# A minibinder against a Lysobacter GAF domain-containing protein

The target was a GAF domain-containing protein from Lysobacter.

Target sequence: MQSRSTVERDVAVVQRIEAVPRILSAVTEITGMRFAAVARVTETRWTACSVRDELDFGLAPGGDLELEMTICNEIRQHREPVIFGEASTHPVYSTHHTPRHYGLQSYAAVPIHRANGDFFGTLCAIDSRSVPLDAPALLKSLELFADLIGTQLEMIEDLERARSHLHEARSRERVLATAEREIRDLLQPVVTTLYLLQGSASLSAADRRLVEDMDASCKEVTQVLRDRLDAALTG

Starting binder: MIRRLRRRMRRVMRRPLDPSEILEELAEIFIEILEILIELYEAKNEYNGPDEDIDEIIEFLKKAKKILKKILKKLKRLRKQ

Modelled complex:
Amino acid sequence: MQSRSTVERDVAVVQRIEAVPRILSAVTEITGMRFAAVARVTETRWTACSVRDELDFGLAPGGDLELEMTICNEIRQHREPVIFGEASTHPVYSTHHTPRHYGLQSYAAVPIHRANGDFFGTLCAIDSRSVPLDAPALLKSLELFADLIGTQLEMIEDLERARSHLHEARSRERVLATAEREIRDLLQPVVTTLYLLQGSASLSAADRRLVEDMDASCKEVTQVLRDRLDAALTG
Amino acid sequence: MIRRLRRRMRRVMRRPLDPSEILEELAEIFIEILEILIELYEAKNEYNGPDEDIDEIIEFLKKAKKILKKILKKLKRLRKQ
Repeated sequence: MQSRSTVERDVAVVQRIEAVPRILSAVTEITGMRFAAVARVTETRWTACSVRDELDFGLAPGGDLELEMTICNEIRQHREPVIFGEASTHPVYSTHHTPRHYGLQSYAAVPIHRANGDFFGTLCAIDSRSVPLDAPALLKSLELFADLIGTQLEMIEDLERARSHLHEARSRERVLATAEREIRDLLQPVVTTLYLLQGSASLSAADRRLVEDMDASCKEVTQVLRDRLDAALTG
Repeated sequence: MIRRLRRRMRRVMRRPLDPSEILEELAEIFIEILEILIELYEAKNEYNGPDEDIDEIIEFLKKAKKILKKILKKLKRLRKQ
């Protein structure tokens, strides 16, 4: 249960990062590649969180790619960026199954890490066309964007936890306030009954003294509660 | 538990019991009221953090409960006679 909703939850959190669509637009402009995405990548799934698709690649947010057909799965394991402008001439990627499977010539991806250092996924871009790349400058830009996304992930998750705790605290406060009012209302009938007993001619002298002691205690309790809490209720 | 206590108090106010029997029941109800109030204020300290004014109320209520328990013991002894 927790694992299945974890990927969908992570996708939803990325979609709440307002900067991500602008980051993806900047990535397509900087790289010259017509597809960019933020992906959640686990040991079992590659899932698009956010997509800018000017390539007609056909992948929508929430959509999966086959994990083992992605270079991002390799990045999950070795934790290093992968950037190339032309797969067909690359010493490693010219014979790699991913560019062949998707018809890619250009690719750029960097890891996105959570604040605790755990791997989350990738910021990636692809195209079926070759593109000229200044890989060192591009890497710096993509790593900055990935760091921003990682920071925003943590901020949204922290805000959600704080909001949940606040809602729980407010609910408990309301229940306690209602219970307090109800139990305080029971003090009035106690006072009234003690008053009626004091007027009874059939009370023994011993019982009458005990009624007086109880009445004094009840009045003190009522007064302490009124004095202490009156400002909180009446202003 | 507050609902049960409310019903009990209504029954005491409406039944034709002798005054000593009413007084014993009233002492028991009063003790339960104090116990519930103490629990409520202790819960407030747990969830909202320690509050010196709330701590003073708790200690006062505990003292009042101790007094009422002594009164209840005296009432029960007198009724056995």

Nothing was tested at the bench: all structures and binding effects described here are computed.

## L5→A/A27→S/Y41→N

These three binder mutations gave a predicted loss, with no reliable docked arrangement. In the starting design, which remained the baseline, L5 touched target L186, A27 touched target M214, and Y41 hydrogen-bonded to target E180 while resting against L225. Alanine and asparagine probably fell short of their partners, and serine brought a hydroxyl to a nonpolar contact.

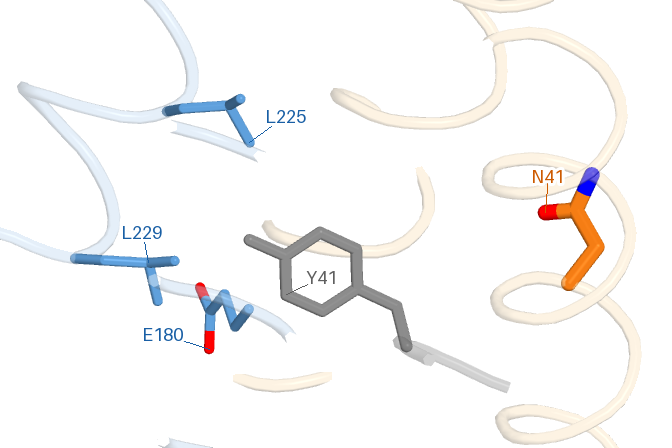
Y41→N near target E180 and L225, overlaid on the baseline pose, with the old side chain gray, the new one orange and target residues blue. In every panel, a dashed line is a polar contact in that particular model; some don't hold up in repeat predictions, and the text doesn't count them.

## I33→R/N48→M/F60→V

The candidate was computed to be unfavorable and found no convincing pose. Binder I33 had lain against target I183, L186 and L187, a greasy patch ill suited to arginine's charge. Valine may have covered less of target E220, V221 and V224 than F60 did, while N48 had only grazed target E173.

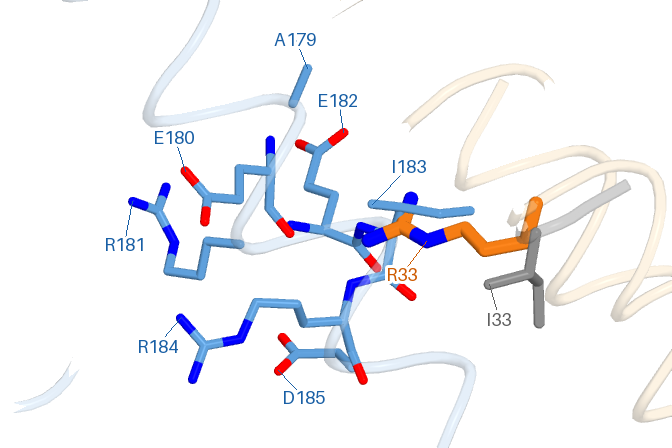
I33→R beside target residues A179 to D185, overlaid on the baseline pose.

## P19→F/A27→K/F30→Y/L40→T

The modelled interaction got weaker, and the binder's placement became uncertain. P19 had contacted target L203, L40 had met A179 and E180, and F30 had sat among L187, V190, S217 and C218. A long, charged lysine where A27 faced target M214 was a plausible liability, but the four effects could not be separated.

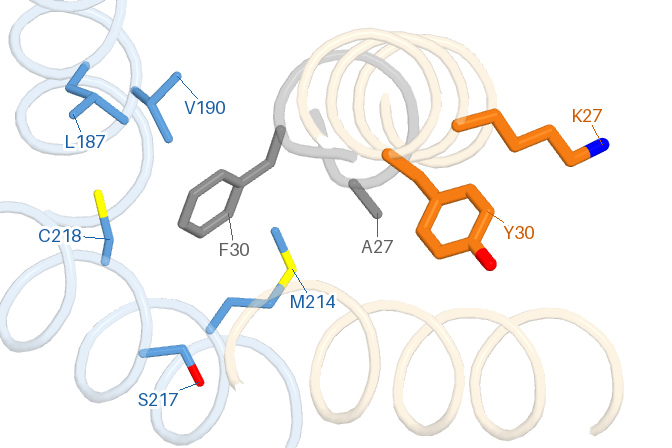
F30→Y and A27→K near target L187, M214, S217 and C218, overlaid on the baseline pose.

## I2→V/R6→K/S20→A/L23→V

This set produced a predicted loss and no dependable complex. Alanine could not repeat the hydrogen bond from S20 to target D207, although lysine kept the charge with which R6 had paired with target E182. The smaller valines may have loosened the contacts of I2 with target A179 and of L23 with target L197, V211 and M214.

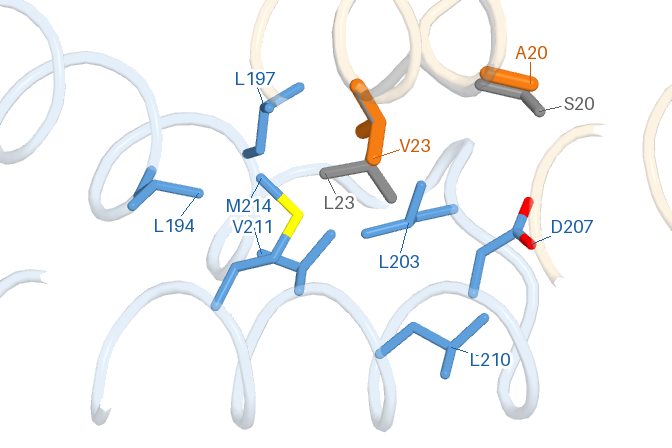
L23→V and S20→A near target L197, D207, V211 and M214.

## M9→S/L23→N/L26→I/I54→W

The result was computed to be unfavorable, with docking unresolved. Serine and asparagine put polar groups where M9 had covered target P189 and V190 and L23 had met target L197 and V211, probably sacrificing hydrophobic burial. Isoleucine altered the shape that L26 presented to target V190, T193, L194 and M214. Binder I54 had no consistent partner.

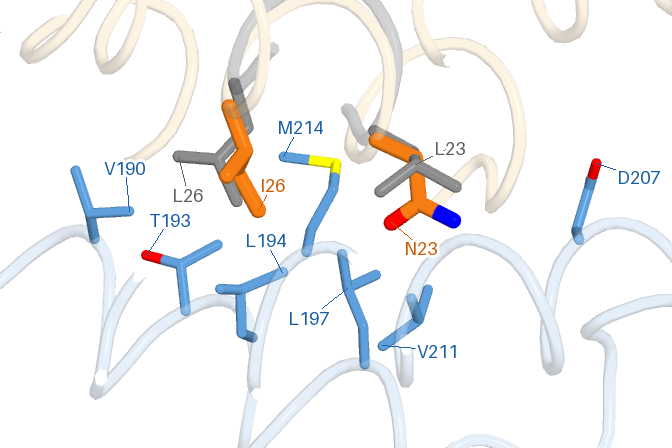
L26→I and L23→N near target V190, L194, L197 and V211, overlaid on the baseline pose.

## L26→H/L40→F/I67→E

These mutations weakened the modelled interaction and left no trustworthy pose. Histidine's polar ring seemed a poor match for the largely nonpolar target surface around binder L26. Phenylalanine added bulk beside target A179 and E180, and glutamate introduced charge where I67 had brushed target S217.

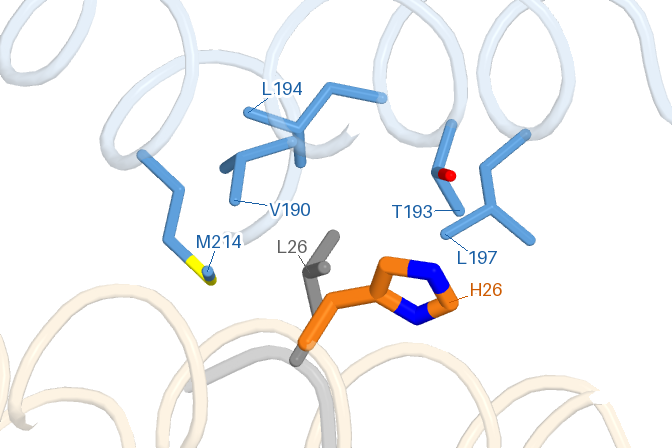
L26→H near target V190, T193, L194 and M214, overlaid on the baseline pose.

## R6→E/M13→A/Y41→F/A43→I

A predicted loss followed, without a well-defined binding mode. Glutamate could repel target E182, formerly R6's partner, and phenylalanine lacked the hydroxyl that Y41 offered to target E180. The candidate also shortened M13, which had touched target P189, and enlarged A43 near target L176.

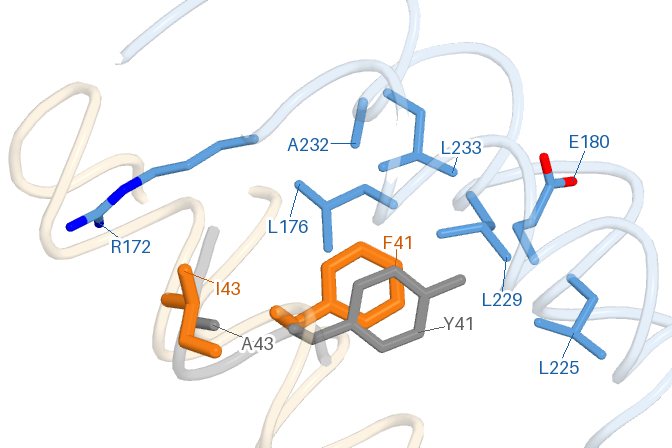
Y41→F and A43→I near target L176, E180 and L225.

## K44→M/Y47→D/I54→T

This combination was computed to be unfavorable, and no clear pose emerged. Methionine could not preserve the salt bridge from K44 to target E180. Aspartate might have attracted target R172, but it gave up the broad ring that Y47 had laid against it. Binder I54 had no steady contact to lose.

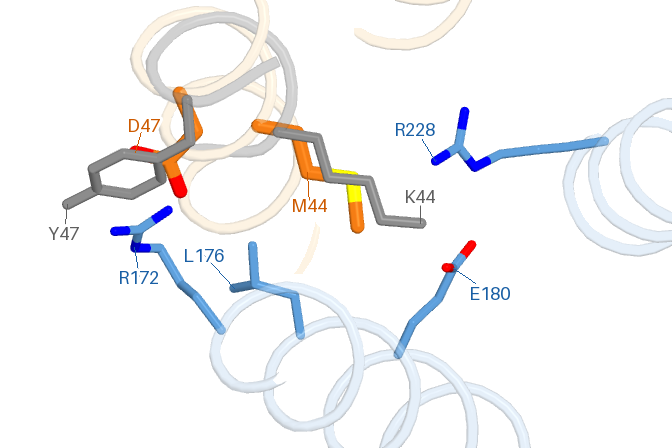
K44→M and Y47→D near target R172 and E180.

## F30→Y/I67→G

The pair gave a large predicted gain and became the baseline. Y30 kept phenylalanine's contacts with target L187, S217 and C218, traded V190 for M214, and added hydrogen bonds to S217 and the backbone of S217 and C218. G67 gave up a marginal contact with target S217.

A ring ending in a hydroxyl plausibly suited this partly polar site, and removing I67's side chain may have made room. Neither mutation was tried alone, and F30→Y had already appeared in an unfavorable candidate, so its value may depend on its neighbors.

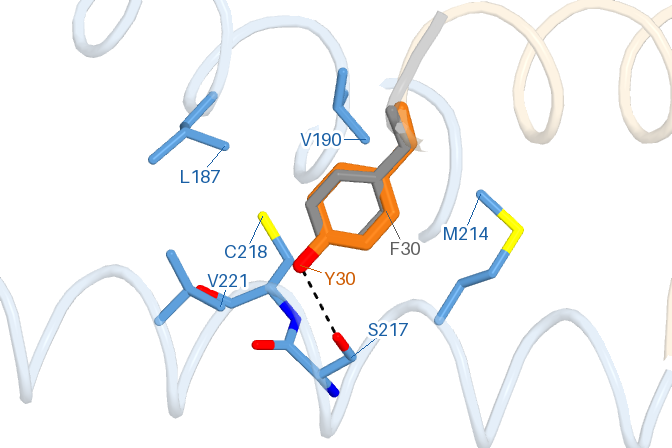
F30→Y near target L187, M214, S217 and C218.

## L23→Q/L40→H/Y47→N/I57→L

The modelled interaction got much weaker, with no credible docking. Glutamine placed an amide against target L197, L210 and V211, probably a costly exchange for leucine. Histidine replaced another nonpolar contact, and leucine reshaped the side chain facing target R228. Asparagine was likely too short to reproduce Y47's contact with target R172 and its hydrogen bond to the A169 backbone.

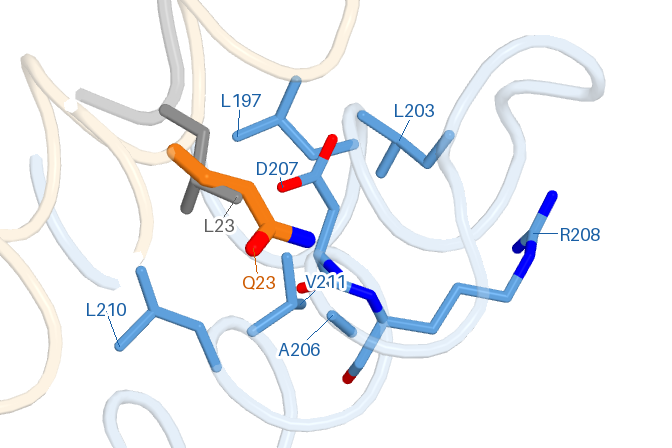
L23→Q near target L197, L210 and V211, overlaid on the baseline pose.

## L26→F/F60→L

Although both positions stayed hydrophobic, the predicted loss was large and the pose uncertain. Phenylalanine may have crowded target V190, T193, L194 and M214, while leucine may have left a gap against target V221 and V224. Side-chain shape appeared to matter at one or both sites.

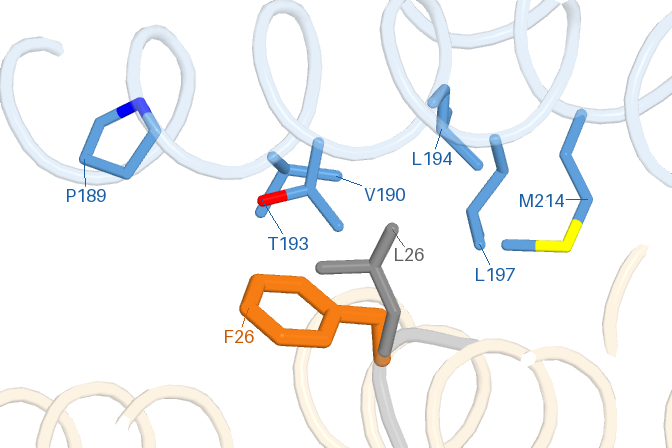
L26→F near target V190, T193, L194 and M214.

## L23→F/A64→Y/L75→N

The candidate was computed to be unfavorable. F23 retained target L210 and V211 and reached M214, but left L197 and D207. Y64 added a hydrogen bond to target E220, and N75 still touched target L210. Elsewhere, binder A27 lost target M214 and the salt bridge from R6 to target E182 disappeared. The new hydrogen bond apparently did not offset the rearranged packing.

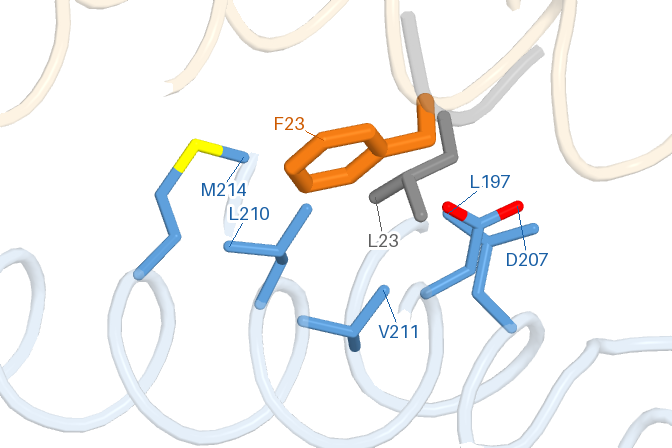
L23→F near target L197, L210, V211 and M214.

## I22→V/L23→I/I71→K

This trio strengthened the modelled interaction and was carried forward. V22 still touched target L197, and I23 preserved all of leucine's partners. K71 let go of target L210 but formed a salt bridge with D213, which isoleucine had merely rested against. That pairing was the likeliest benefit, though it was not isolated. The gain came despite binder R6 losing its bridge to target E182 and binder K44 approaching the like-charged target R228.

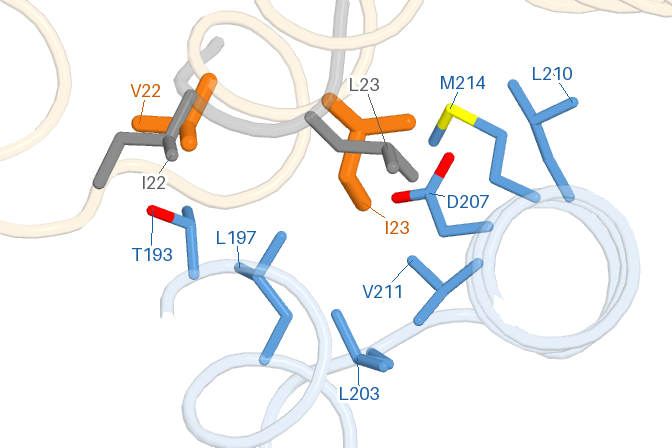
L23→I and I22→V near target L197, L210 and V211.

## L5→K/M9→I/L40→Y

A large predicted loss accompanied a shift in pose. Y40 gained a hydrogen bond to target E180 and a contact with I183. However, K5 and I9 no longer held target L186, P189 and V190, and binder I2 and R6 also lost contacts. The release of the binder's first helix probably outweighed the additions, though tyrosine's bulk may itself have driven the shift.

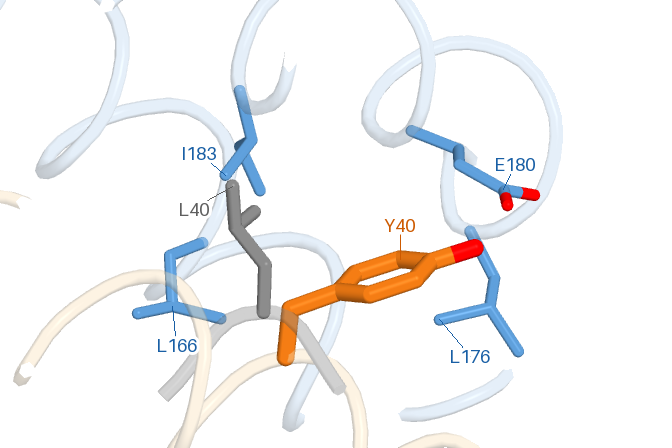
L40→Y near target L176, E180 and I183, with the old binder overlaid on the new pose.

## R6→T/S20→Y/N48→D/L75→F

These mutations were computed to be favorable and were kept. Whereas S20 had come to only skim target D207, Y20 lay against it and hydrogen-bonded to the backbone of S202 in a loop. D48 turned an unengaged position into a salt bridge with target R172, albeit near the acidic E173. F75 moved from target A206 to D207 and L210, while T6 kept only a faint contact with target L186. Longer reach and charge pairing at the interface's ends may together have outweighed lost packing on target I183.

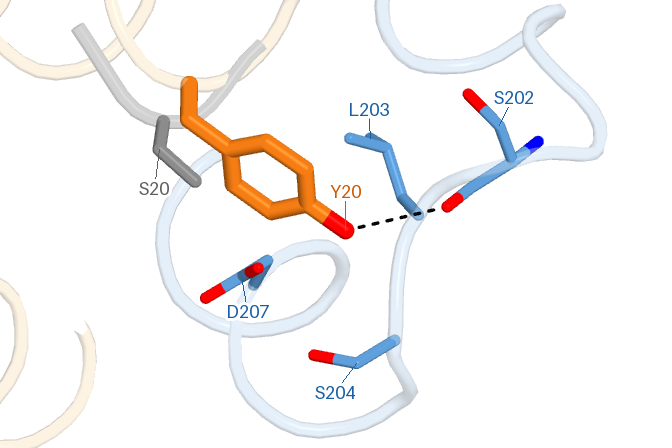
S20→Y near target S202, L203, S204 and D207.

## What the predictions favor

The best design combined F30→Y/I67→G, I22→V/L23→I/I71→K and R6→T/S20→Y/N48→D/L75→F, with a confidently modelled interface and a large predicted gain over the start.

Final binder: MIRRLTRRMRRVMRRPLDPYEVIEELAEIYIEILEILIELYEAKNEYDGPDEDIDEIIEFLKKAKKGLKKKLKKFKRLRKQ

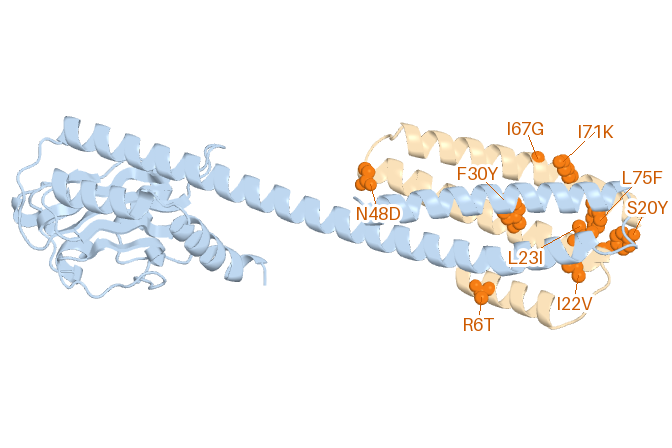
The final complex, with the target pale blue, the binder pale orange and side chains that differ from the start as orange spheres.

Because mutations came in groups, individual preferences remained inferences. The predictions favored a closely fitted hydrophobic core: binder L5 and M9 on target L186 to V190, leucine or isoleucine at binder 23 against target L210 and V211, L26 against target V190 and L194, I33 against target L186 and L187, and F60 against target V221. They also favored a small A27 facing target M214 and leucine at binder 40.

Around that core, the model preferred tyrosines that could both pack and hydrogen-bond: Y30, alongside G67, at target S217 and C218, Y41 at target E180, and Y20 at the target's S202 loop. Complementary charges suited the margins, with binder K71, D48 and K44 meeting target D213, R172 and E173, respectively.

The predictions argued against polar or charged replacements in the hydrophobic core, larger rings at binder 23, 26 or 40, smaller side chains at binder 60, and gaining a hydrogen bond at the expense of established packing.